# Designing a minibinder for a bacterial Aha1-like protein

A tryptophan sits at the start of a proline-rich stretch near the end of this target, an Activator of Hsp90 ATPase homologue 1/2-like C-terminal domain-containing protein from Actinomycetota. That tail forms one side of the site for a 69-residue minibinder.

Target sequence: MAEFTDSIDIAAPPEAVFAYLTTNEGMTAWMGEFADLDPRRGGRFAVDIAGHPVRGEFLDVDPHSRVVVSWGFAGSDDLPAGASTVEFRLTPTSAGTRVDLRHSDLPEVSVPGHAEGWSHFLSRLVIAGTGADAGPDTWVPLPDRPH

Starting binder: SVEYIRSQVDYYYRLFQRNPGNLELQEKAYEAAKELAEFYPPEIERDPELLKEVKEKLEEMKKALEAQQ

Folding the sequences together gives this model.
């Protein structure tokens, strides 16, 4: 099992950034075509991302500071629904918020696609998290190879 | 599952359809959909409805690209 990490800085307070991780409209502003989120421990985490049905649940929700979800693709053998863990940590800074991402329990075969995807989506979150329009998402992900 | 394959093909197809005049993007979407179909031939071939959908979408995208440049 493998792990991906990255960090970004967003020019907005943690309270504003937190909404982009916990509301349907906030999530789709930077990642996905559809979201159905119940942001409480045990609540549903569902986002359709570039044709991938991401499914899991919120494992922890600390208002304005931390969100942990389980994550996998409904119908995938390589990374089934709920099979991995994503943690977002939000820390106030003088210019806004630092967001630290950790995606753990990834199968090795899933790392390159998730690294590319997170790089793309986090760059959109930097924009959307300030309340600005990140624009239409025209990313064409590489298709998943069966393993 | 076949629904997992269908949802990705549909994503690439929608991206193609929503971006007329963007030849580079349309070519990428078509190639990605074609590669995906090549990765899953047993699953696609076992589902006649999915096979029909995938064949039709790939042919439509191919013809649209040939008509453009």
């Amino acid at each position: 099992m493998a792990e991906f990490t990255d960090s970004i800085d967003i020019a907005a307070p943690p309270e504003a950034v937190f909404a982009y991780l916990t509301t349907n409209e906030g999530m789709t502003a930077w990642m996905g075509e559809f979201a159905d989120l119940d942001p409480r421990r045990g609540g549903r985490f569902a986002v359709d991302i570039a044709g991938h049905p991401v499914r899991g649940e919120f494992l922890d929700v600390d208002p304005h500071s931390r969100v942990v979800v389980s994550w996998g693709f409904a119908g995938s053998d390589d990374l089934p629904a709920g099979a991995s863990t994503v943690e977002f940590r939000l820390t106030p800074t003088s210019a806004g918020t630092r967001v630290d991402l950790r995606h753990s329990d990834l199968p090795e075969v899933s790392v390159p696609g998730h690294a590319e995807g997170w790089s793309h989506f986090l760059s959109r979150l930097v924009i959307a998290g300030t309340g600005a329009d990140a624009g239409p998402d025209t990313w064409v992900p590489l298709p998943d190879r069966p393993h | 599952s076949v629904e997992y394959i269908r949802s990705q093909v549909d994503y690439y197809y929608r991206l193609f359809q929503r971006n007329p005049g963007n030849l580079e993007l349309q070519e990428k979407a078509y190639e990605a959909a074609k590669e995906l179909a090549e990765f899953y031939p047993p699953e696609i071939e076992r589902d006649p409805e999915l096979l029909k959908e995938v064949k039709e979408k790939l042919e439509e995208m191919k013809k649209a690209l040939e008509a453009q440049q």

All structures and binding outcomes here are computed, not measured.

The tryptophan is the target's Trp139, and the tail's part of the site runs from Asp137 to Pro146. Beside it lies a patch formed by Glu33, Ala50 to Pro53, and Phe73 to Ser76. The binder's first helix spans patch and tail, while its second follows the tail. Each design makes replacements in the parent, the best binder so far.

Design 1. Leu15 to His, Leu25 to Lys and Glu35 to Lys change positions facing the target's tail. The leucines rest on Val140 and Thr138 respectively, and the glutamate grazes Pro143. Following these replacements, the target is predicted to be bound far worse than by the parent. No reliable bound arrangement emerges, perhaps because polar side chains replace the tail's nonpolar cover.

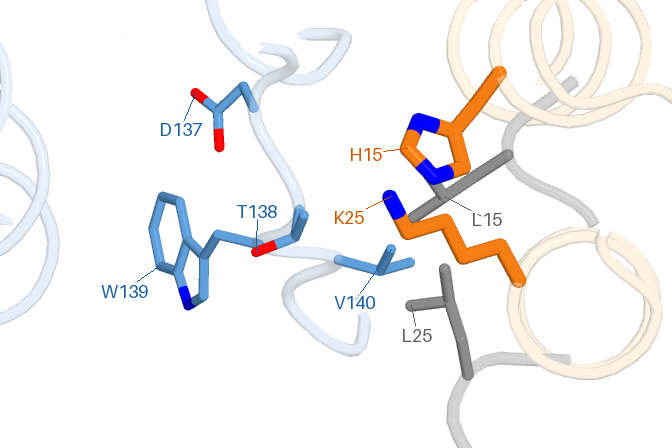
Leu15 to His and Leu25 to Lys, with old side chains gray, new ones orange and target residues Asp137 to Val140 blue. Only one of the repeated predictions is pictured each time, with dashes for its possible hydrogen bonds; the text follows the consensus of the predictions, so the two can differ.

Design 2. Tyr4 to Leu and Gln8 to Ser alter the first helix. Both original residues touch target His52, and the tyrosine also lies against Pro53, Phe73, Gly75 and Ser76. Judged against the parent, this variant's predicted hold is far looser. It finds no dependable placement, and the smaller side chains plausibly leave too much of the patch uncovered.

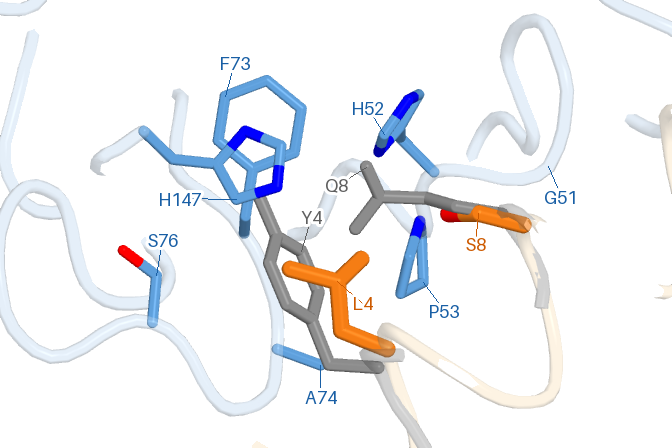
Tyr4 to Leu and Gln8 to Ser beside target His52, Pro53, Phe73 and Ser76.

Design 3. Tyr11 to Phe comes with Leu25 to Val. The tyrosine sits among target Glu33, Ala50, Gly51 and Pro141 and hydrogen-bonds to the Trp139 backbone, while the leucine meets Thr138. If these replacements are made, the binder is expected to bind better, and this becomes the parent. Both new residues keep the old packing, though the hydroxyl's bond is gone. Binder Tyr12 gains contact with target Pro143, and binder Tyr40 loses its bond to the Asp144 backbone. The ring at position 11 seems to matter more than its hydroxyl, but neither replacement can be credited alone.

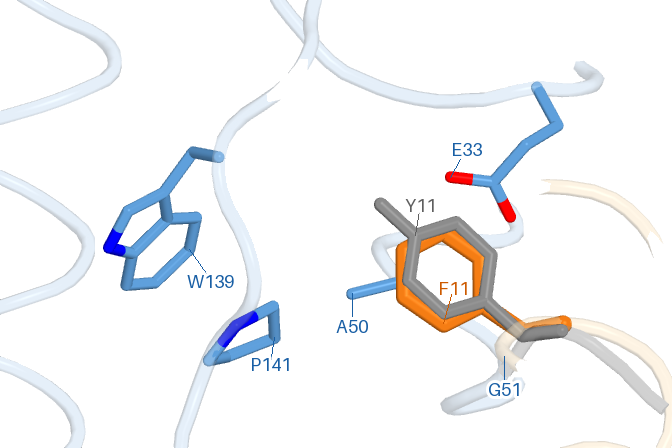
Tyr11 to Phe among target Glu33, Ala50, Gly51, Trp139 and Pro141.

Design 4. The replacements are Ser1 to Gln, Gln8 to Leu and Asn19 to Gln. The serine bonds backbone to backbone with target Gly75, the glutamine leans on His52, and the asparagine, in a loop, brushes Thr138. With these present, the modelled hold loosens sharply. Leu8 meets target Gly51 and His52, and Gln19 stays peripheral. Gln1 loses the backbone bond, and binder Tyr4 bonds to His52 but leaves Phe73, Gly75 and Ser76. That loosening at the binder's tip may be the cost.

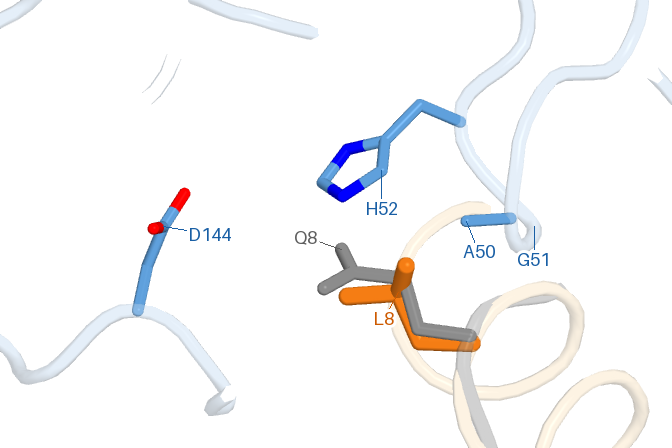
Gln8 to Leu near target Ala50, Gly51, His52 and Asp144.

Design 5. Tyr12 to Val is paired with Ala32 to Leu. The first-helix tyrosine covers target Val140, Pro141 and Pro143 and bonds to the Pro141 backbone; the second-helix alanine only skims those residues. Following these replacements, computed binding is much weaker than the parent's. No convincing complex forms. Valine cannot supply the side-chain bond, and leucine may crowd the tail.

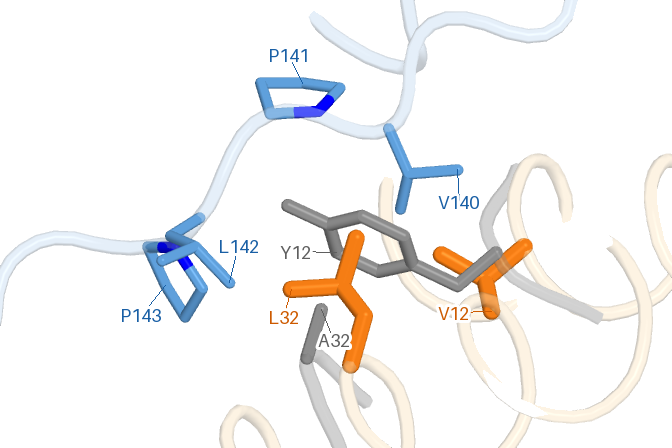
Tyr12 to Val and Ala32 to Leu along target Val140 to Pro143.

Design 6. Gln8 to His changes a neighbour of target His52, and Phe11 to Tyr restores the hydroxyl on the ring touching Glu33, Ala50, Gly51 and Pro141. Against the parent, the predicted hold is far looser, with no settled position on the target. Since the starting binder docks with Tyr11, suspicion falls mainly on the new histidine.

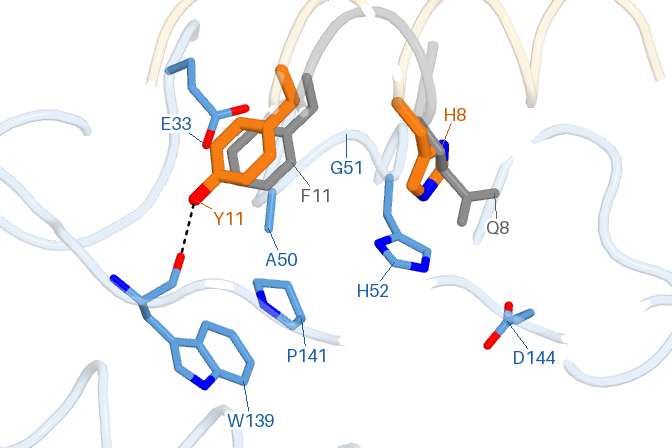
Phe11 to Tyr and Gln8 to His with target Glu33, His52, Trp139 and Pro141.

Design 7. Tyr4 to Trp joins Leu15 to Asn and Lys28 to Val. In this parent the tyrosine covers the target's His52 patch and also bonds to Asp144, while the leucine and lysine flank Val140. If all three are made, the binder is predicted to bind far worse. Its placement becomes uncertain. The larger ring may not fit, and the other replacements may expose Val140.

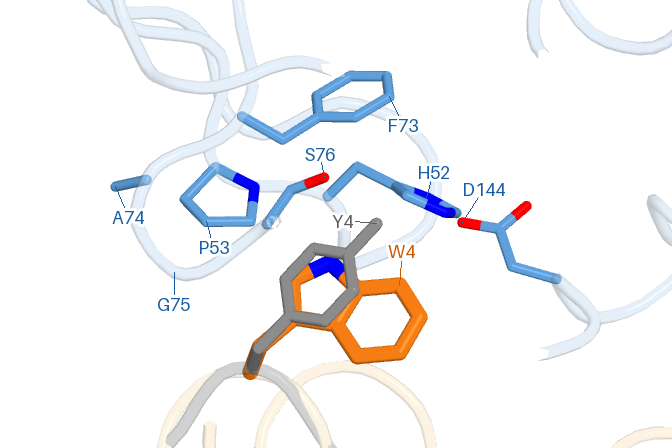
Tyr4 to Trp, overlaid on the parent's pose, with target His52, Pro53, Phe73 and Asp144.

Design 8. Tyr12 to Asp, Leu15 to Phe and Lys28 to Arg all change residues touching target Val140, the tyrosine also bonding to Pro141. With these in place, the hold is expected to loosen greatly, and no trustworthy complex appears. A likely contributor is aspartate, which puts a short, charged group where a ring meets valine and proline.

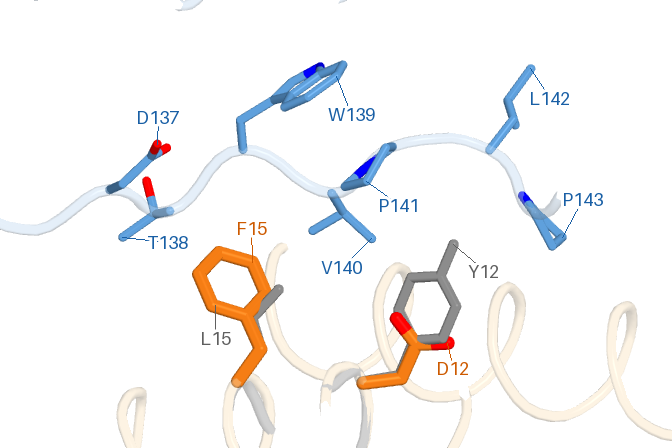
Tyr12 to Asp and Leu15 to Phe, overlaid on the parent's pose, along target Asp137 to Pro143.

Design 9. Tyr4 to Leu removes the ring on the target's His52 patch, and Ala32 to Leu enlarges a residue just reaching Val140, Pro141 and Pro143. Following this pair, the target is predicted to be bound far worse than by the parent. The binder has no clear resting place. Each replacement has fared badly in other company, so either could be responsible.

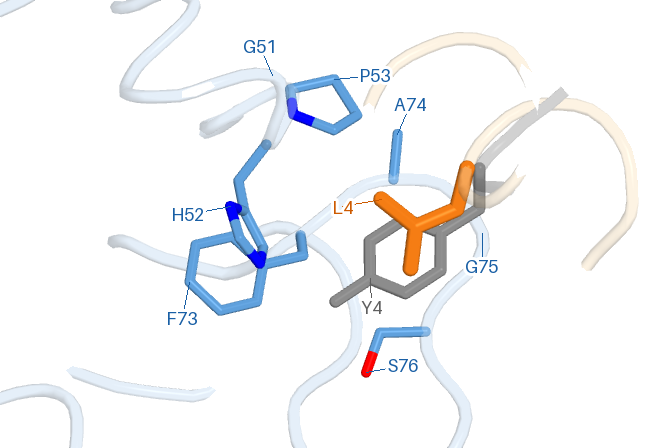
Tyr4 to Leu, overlaid on the parent's pose, by target His52, Pro53 and Phe73 to Ser76.

Design 10. Lys28 to Glu and Glu35 to Tyr alter second-helix residues lying on target Val140 and Pro143 respectively. Judged against the parent, the computed hold is much looser. Both contacts survive, and Tyr35 also reaches target Arg145, but binder Phe39 comes off Pro143 and Asp144. The new ring may displace its neighbour, and a glutamate at position 28 may suit the acidic tail poorly.

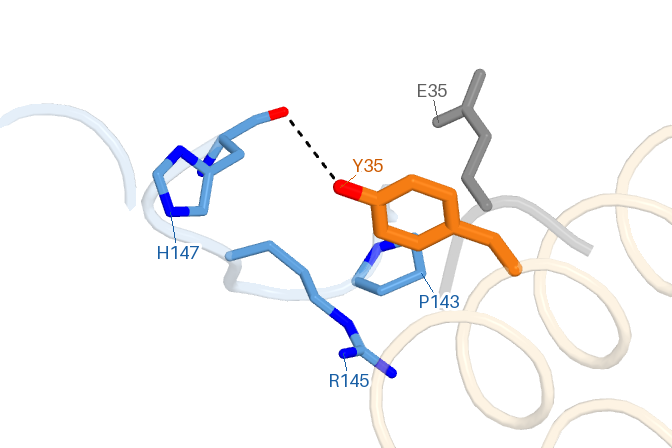
Glu35 to Tyr beside target Pro143, Arg145 and His147.

Design 11. Tyr4 to His and Gln8 to His change residues against target His52, while Leu15 to Thr shortens one on Val140. If these are made, predicted binding is far worse. No well-defined complex results. Histidine is smaller and more polar than tyrosine, so a ring alone may not suffice at position 4, though the other replacements cloud that reading.

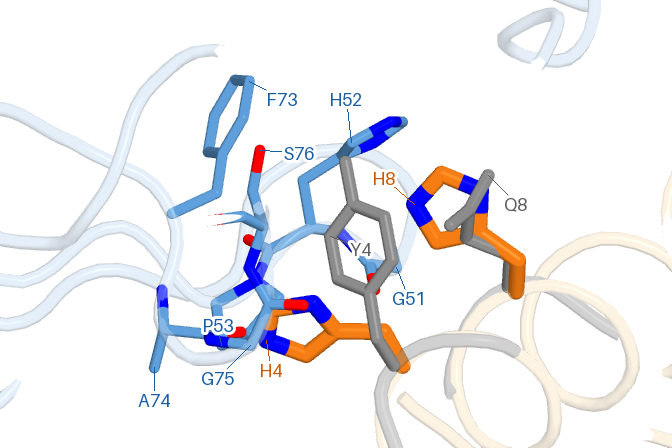
Tyr4 to His and Gln8 to His, overlaid on the parent's pose, near target His52, Pro53 and Phe73.

Design 12. Tyr12 to Ile, Leu15 to Tyr and Lys28 to Ser rebuild the group around target Val140. Provided these are present, the modelled hold loosens drastically, and the docking is unresolved. Isoleucine is nonpolar but cannot reproduce the tyrosine's bond to target Pro141, and a tyrosine one helical turn away apparently does not compensate.

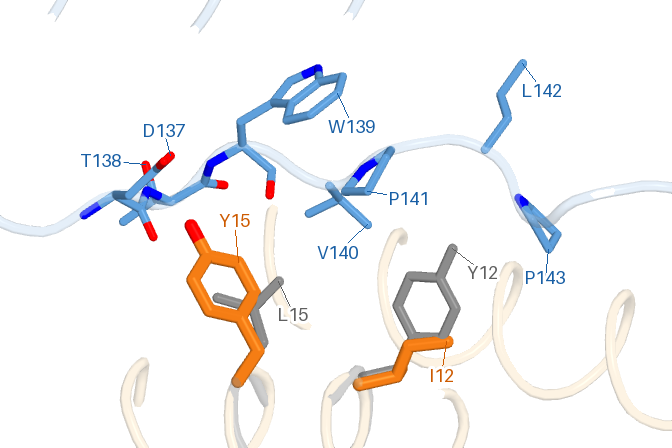
Leu15 to Tyr and Tyr12 to Ile, overlaid on the parent's pose, along target Asp137 to Pro143.

Design 13. Phe39 to Tyr and Pro41 to Ala fall late in the second helix. The phenylalanine lies along target Pro143 to Pro146, and the proline has no lasting target contact. Following these replacements, the target is predicted to be bound better, and both are carried forward. Tyr39 keeps the same partners, and Ala41 stays out of the interface. Binder Tyr4 now bonds to His52, giving up its packing there and its Asp144 bond, and binder Tyr12 leaves Pro143. These contacts do not readily explain the gain.

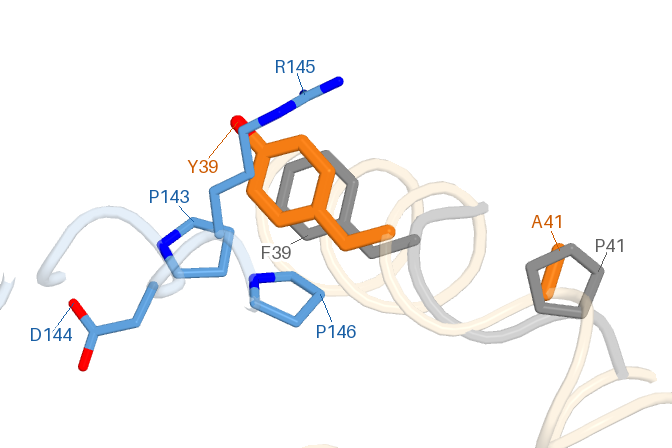
Phe39 to Tyr and Pro41 to Ala with target Pro143 to Pro146.

Design 14. Gln8 to Leu, Leu15 to Lys and Glu35 to Leu change residues on target His52, Val140 and Pro143 respectively. Judged against the parent, the predicted hold is firmer, making this the new parent. Leu8 covers target Gly51 as well as His52, and Leu35 stays on Pro143. Lys15 keeps the Val140 contact and hydrogen-bonds to the backbone of Asp137 and Trp139. Lysine plausibly suits this loop because its carbon chain can pack while its amine reaches exposed carbonyls, although the gain belongs to the trio. Leu8's presence here suggests that design 4 suffers from its other replacements or its different background.

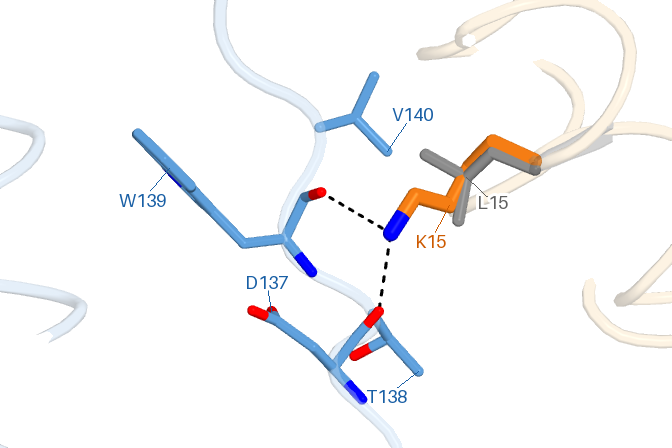
Leu15 to Lys beside target Asp137, Thr138, Trp139 and Val140.

Design 15. Tyr12 to Glu replaces the ring that touches target Val140 and bonds to Pro141, and Leu35 to Ala trims the side chain on Pro143. If both are made, the binder is expected to bind far worse. No credible bound position remains, probably because nonpolar cover is stripped from the tail and a negative charge is set beside it.

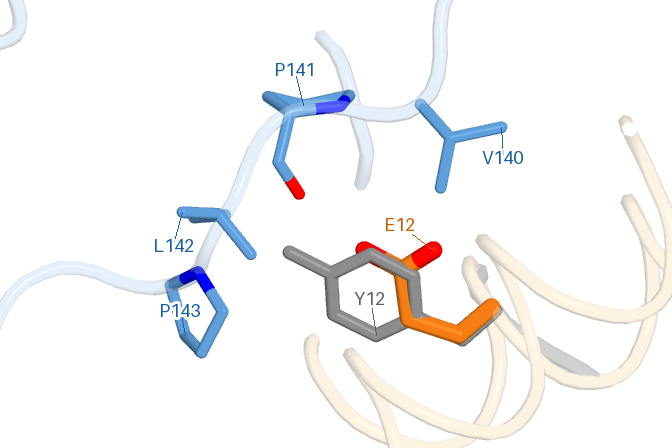
Tyr12 to Glu, overlaid on the parent's pose, near target Val140 to Pro143.

Design 16. Lys15 to His changes the residue bonded to the backbone of target Asp137 and Trp139, and Leu35 to Met the one on Pro143. With these present, the predicted hold stays about the same, and the parent is kept. His15 bonds to the backbone of target Thr138 and Trp139 and rests on Thr138, while Met35 still covers Pro143. Each seems able to do much the same job as its predecessor.

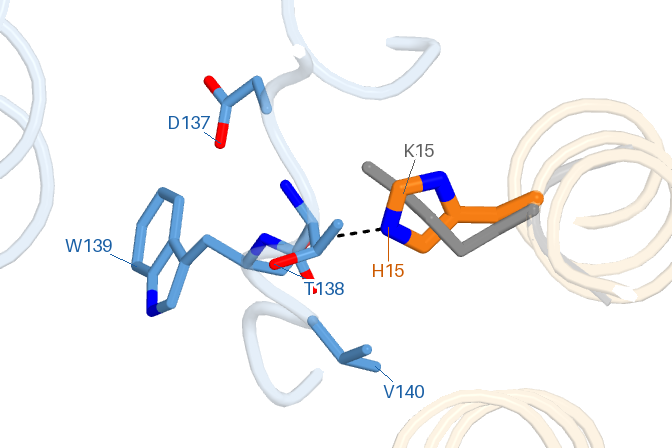
Lys15 to His beside target Asp137 to Val140.

Design 17. Leu8 to Tyr, Leu35 to Lys and Tyr40 to Trp are made together. The first leucine touches target Gly51 and His52, the second Pro143, and the tyrosine Pro146. Following these replacements, computed binding is far weaker than the parent's. Lys35 and Trp40 keep their partners, Tyr8 reaches target Pro143 and bonds to the Asp144 backbone, and binder Lys15 gains a salt bridge to Asp137. But binder Ser1 loses its Gly75 bond and Tyr4 leaves Phe73 and Gly75, losses that may outweigh the additions.

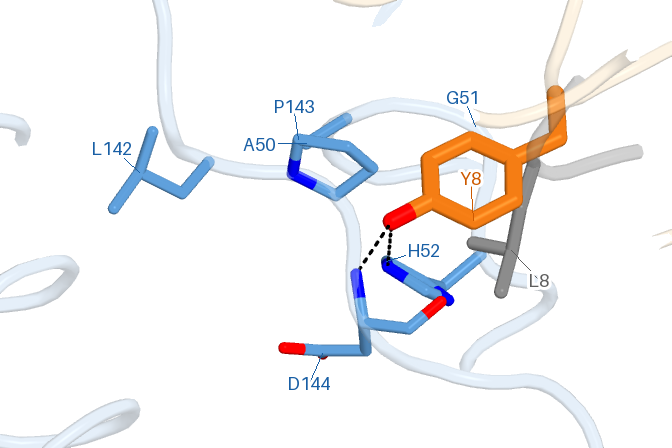
Leu8 to Tyr among target Gly51, His52, Pro143 and Asp144.

Design 18. Ser7 to Leu comes with Leu8 to Ser and Lys28 to Tyr. The original serine bonds to the backbone of target Gly51, the leucine covers Gly51 and His52, and the lysine meets Val140. Against the parent, the modelled hold is far looser, without a dependable docking. Leucine at position 7 has no hydroxyl and may be too bulky so near the target backbone, though any of the three could contribute.

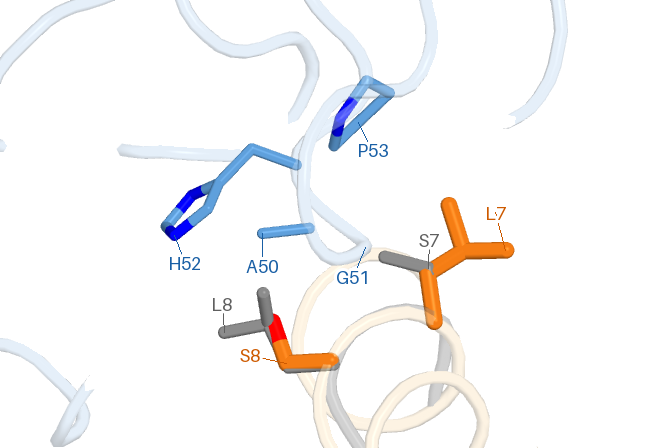
Leu8 to Ser and Ser7 to Leu, overlaid on the parent's pose, by target Ala50 to Pro53.

Design 19. The replacements are Ser1 to Leu, Tyr12 to Phe and Ala29 to Trp. The serine and tyrosine bond to the backbone of target Gly75 and Pro141 respectively, and the alanine grazes Val140. If these are made, the binder is predicted to bind far worse. Phe12 rests on target Pro141 and Trp29 on Val140 and Pro141, but both bonds vanish, as do those from binder Tyr4 to His52 and Lys15 to Asp137. Added bulk appears to be a poor exchange for these hydrogen bonds.

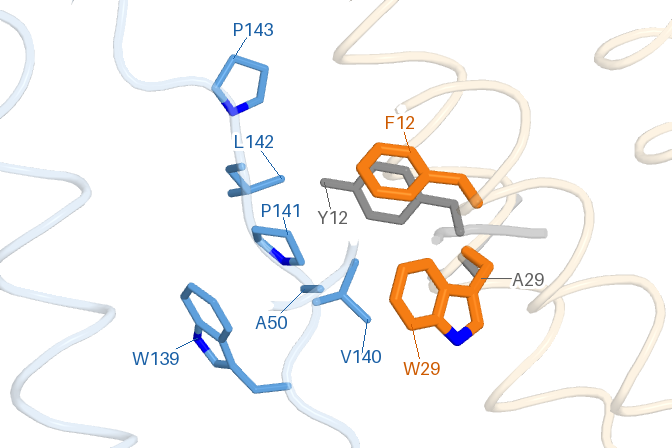
Tyr12 to Phe and Ala29 to Trp near target Ala50 and Trp139 to Pro143.

The best binder overall is design 14: SVEYIRSLVDFYYRKFQRNPGNLEVQEKAYEAAKLLAEYYAPEIERDPELLKEVKEKLEEMKKALEAQQ

It carries Gln8 to Leu, Tyr11 to Phe, Leu15 to Lys, Leu25 to Val, Glu35 to Leu, Phe39 to Tyr and Pro41 to Ala. Its interface is confidently modelled, and its predicted binding is far better than the starting binder's.

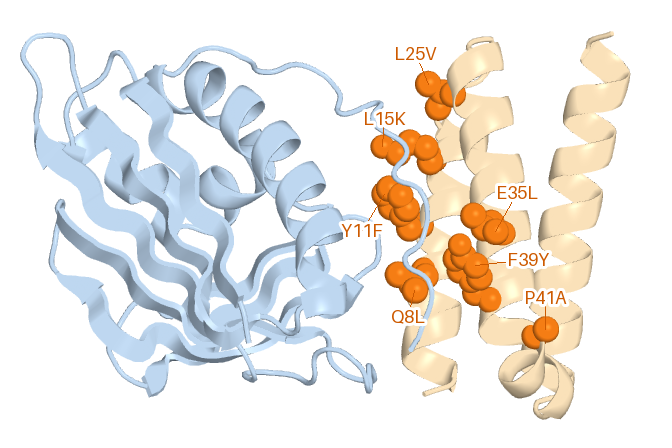
The final complex, with the target pale blue, the binder pale orange and side chains that differ from the start as orange spheres.

Because replacements always come in groups, preferences at single positions are inferences. On the target's His52 patch, the predictions favor a binder whose first residue bonds to Gly75, with tyrosine at position 4 and a small hydrogen-bonding serine at 7. Leucine at 8 and phenylalanine at 11 complete the packing around target Gly51.

Along the tail, they favor covering valine and prolines while bonding to exposed backbone. In the binder, that means tyrosine at 12, a donor such as lysine or histidine reaching the backbone from 15, lysine at 28, leucine or methionine at 35, leucine at 36 and aromatic rings at 39 and 40. They disfavor designs that replace Tyr4, Tyr12 or Lys28, enlarge Ala29 or Ala32, or gain contacts elsewhere while pulling the binder's tip off the target's Gly75 loop.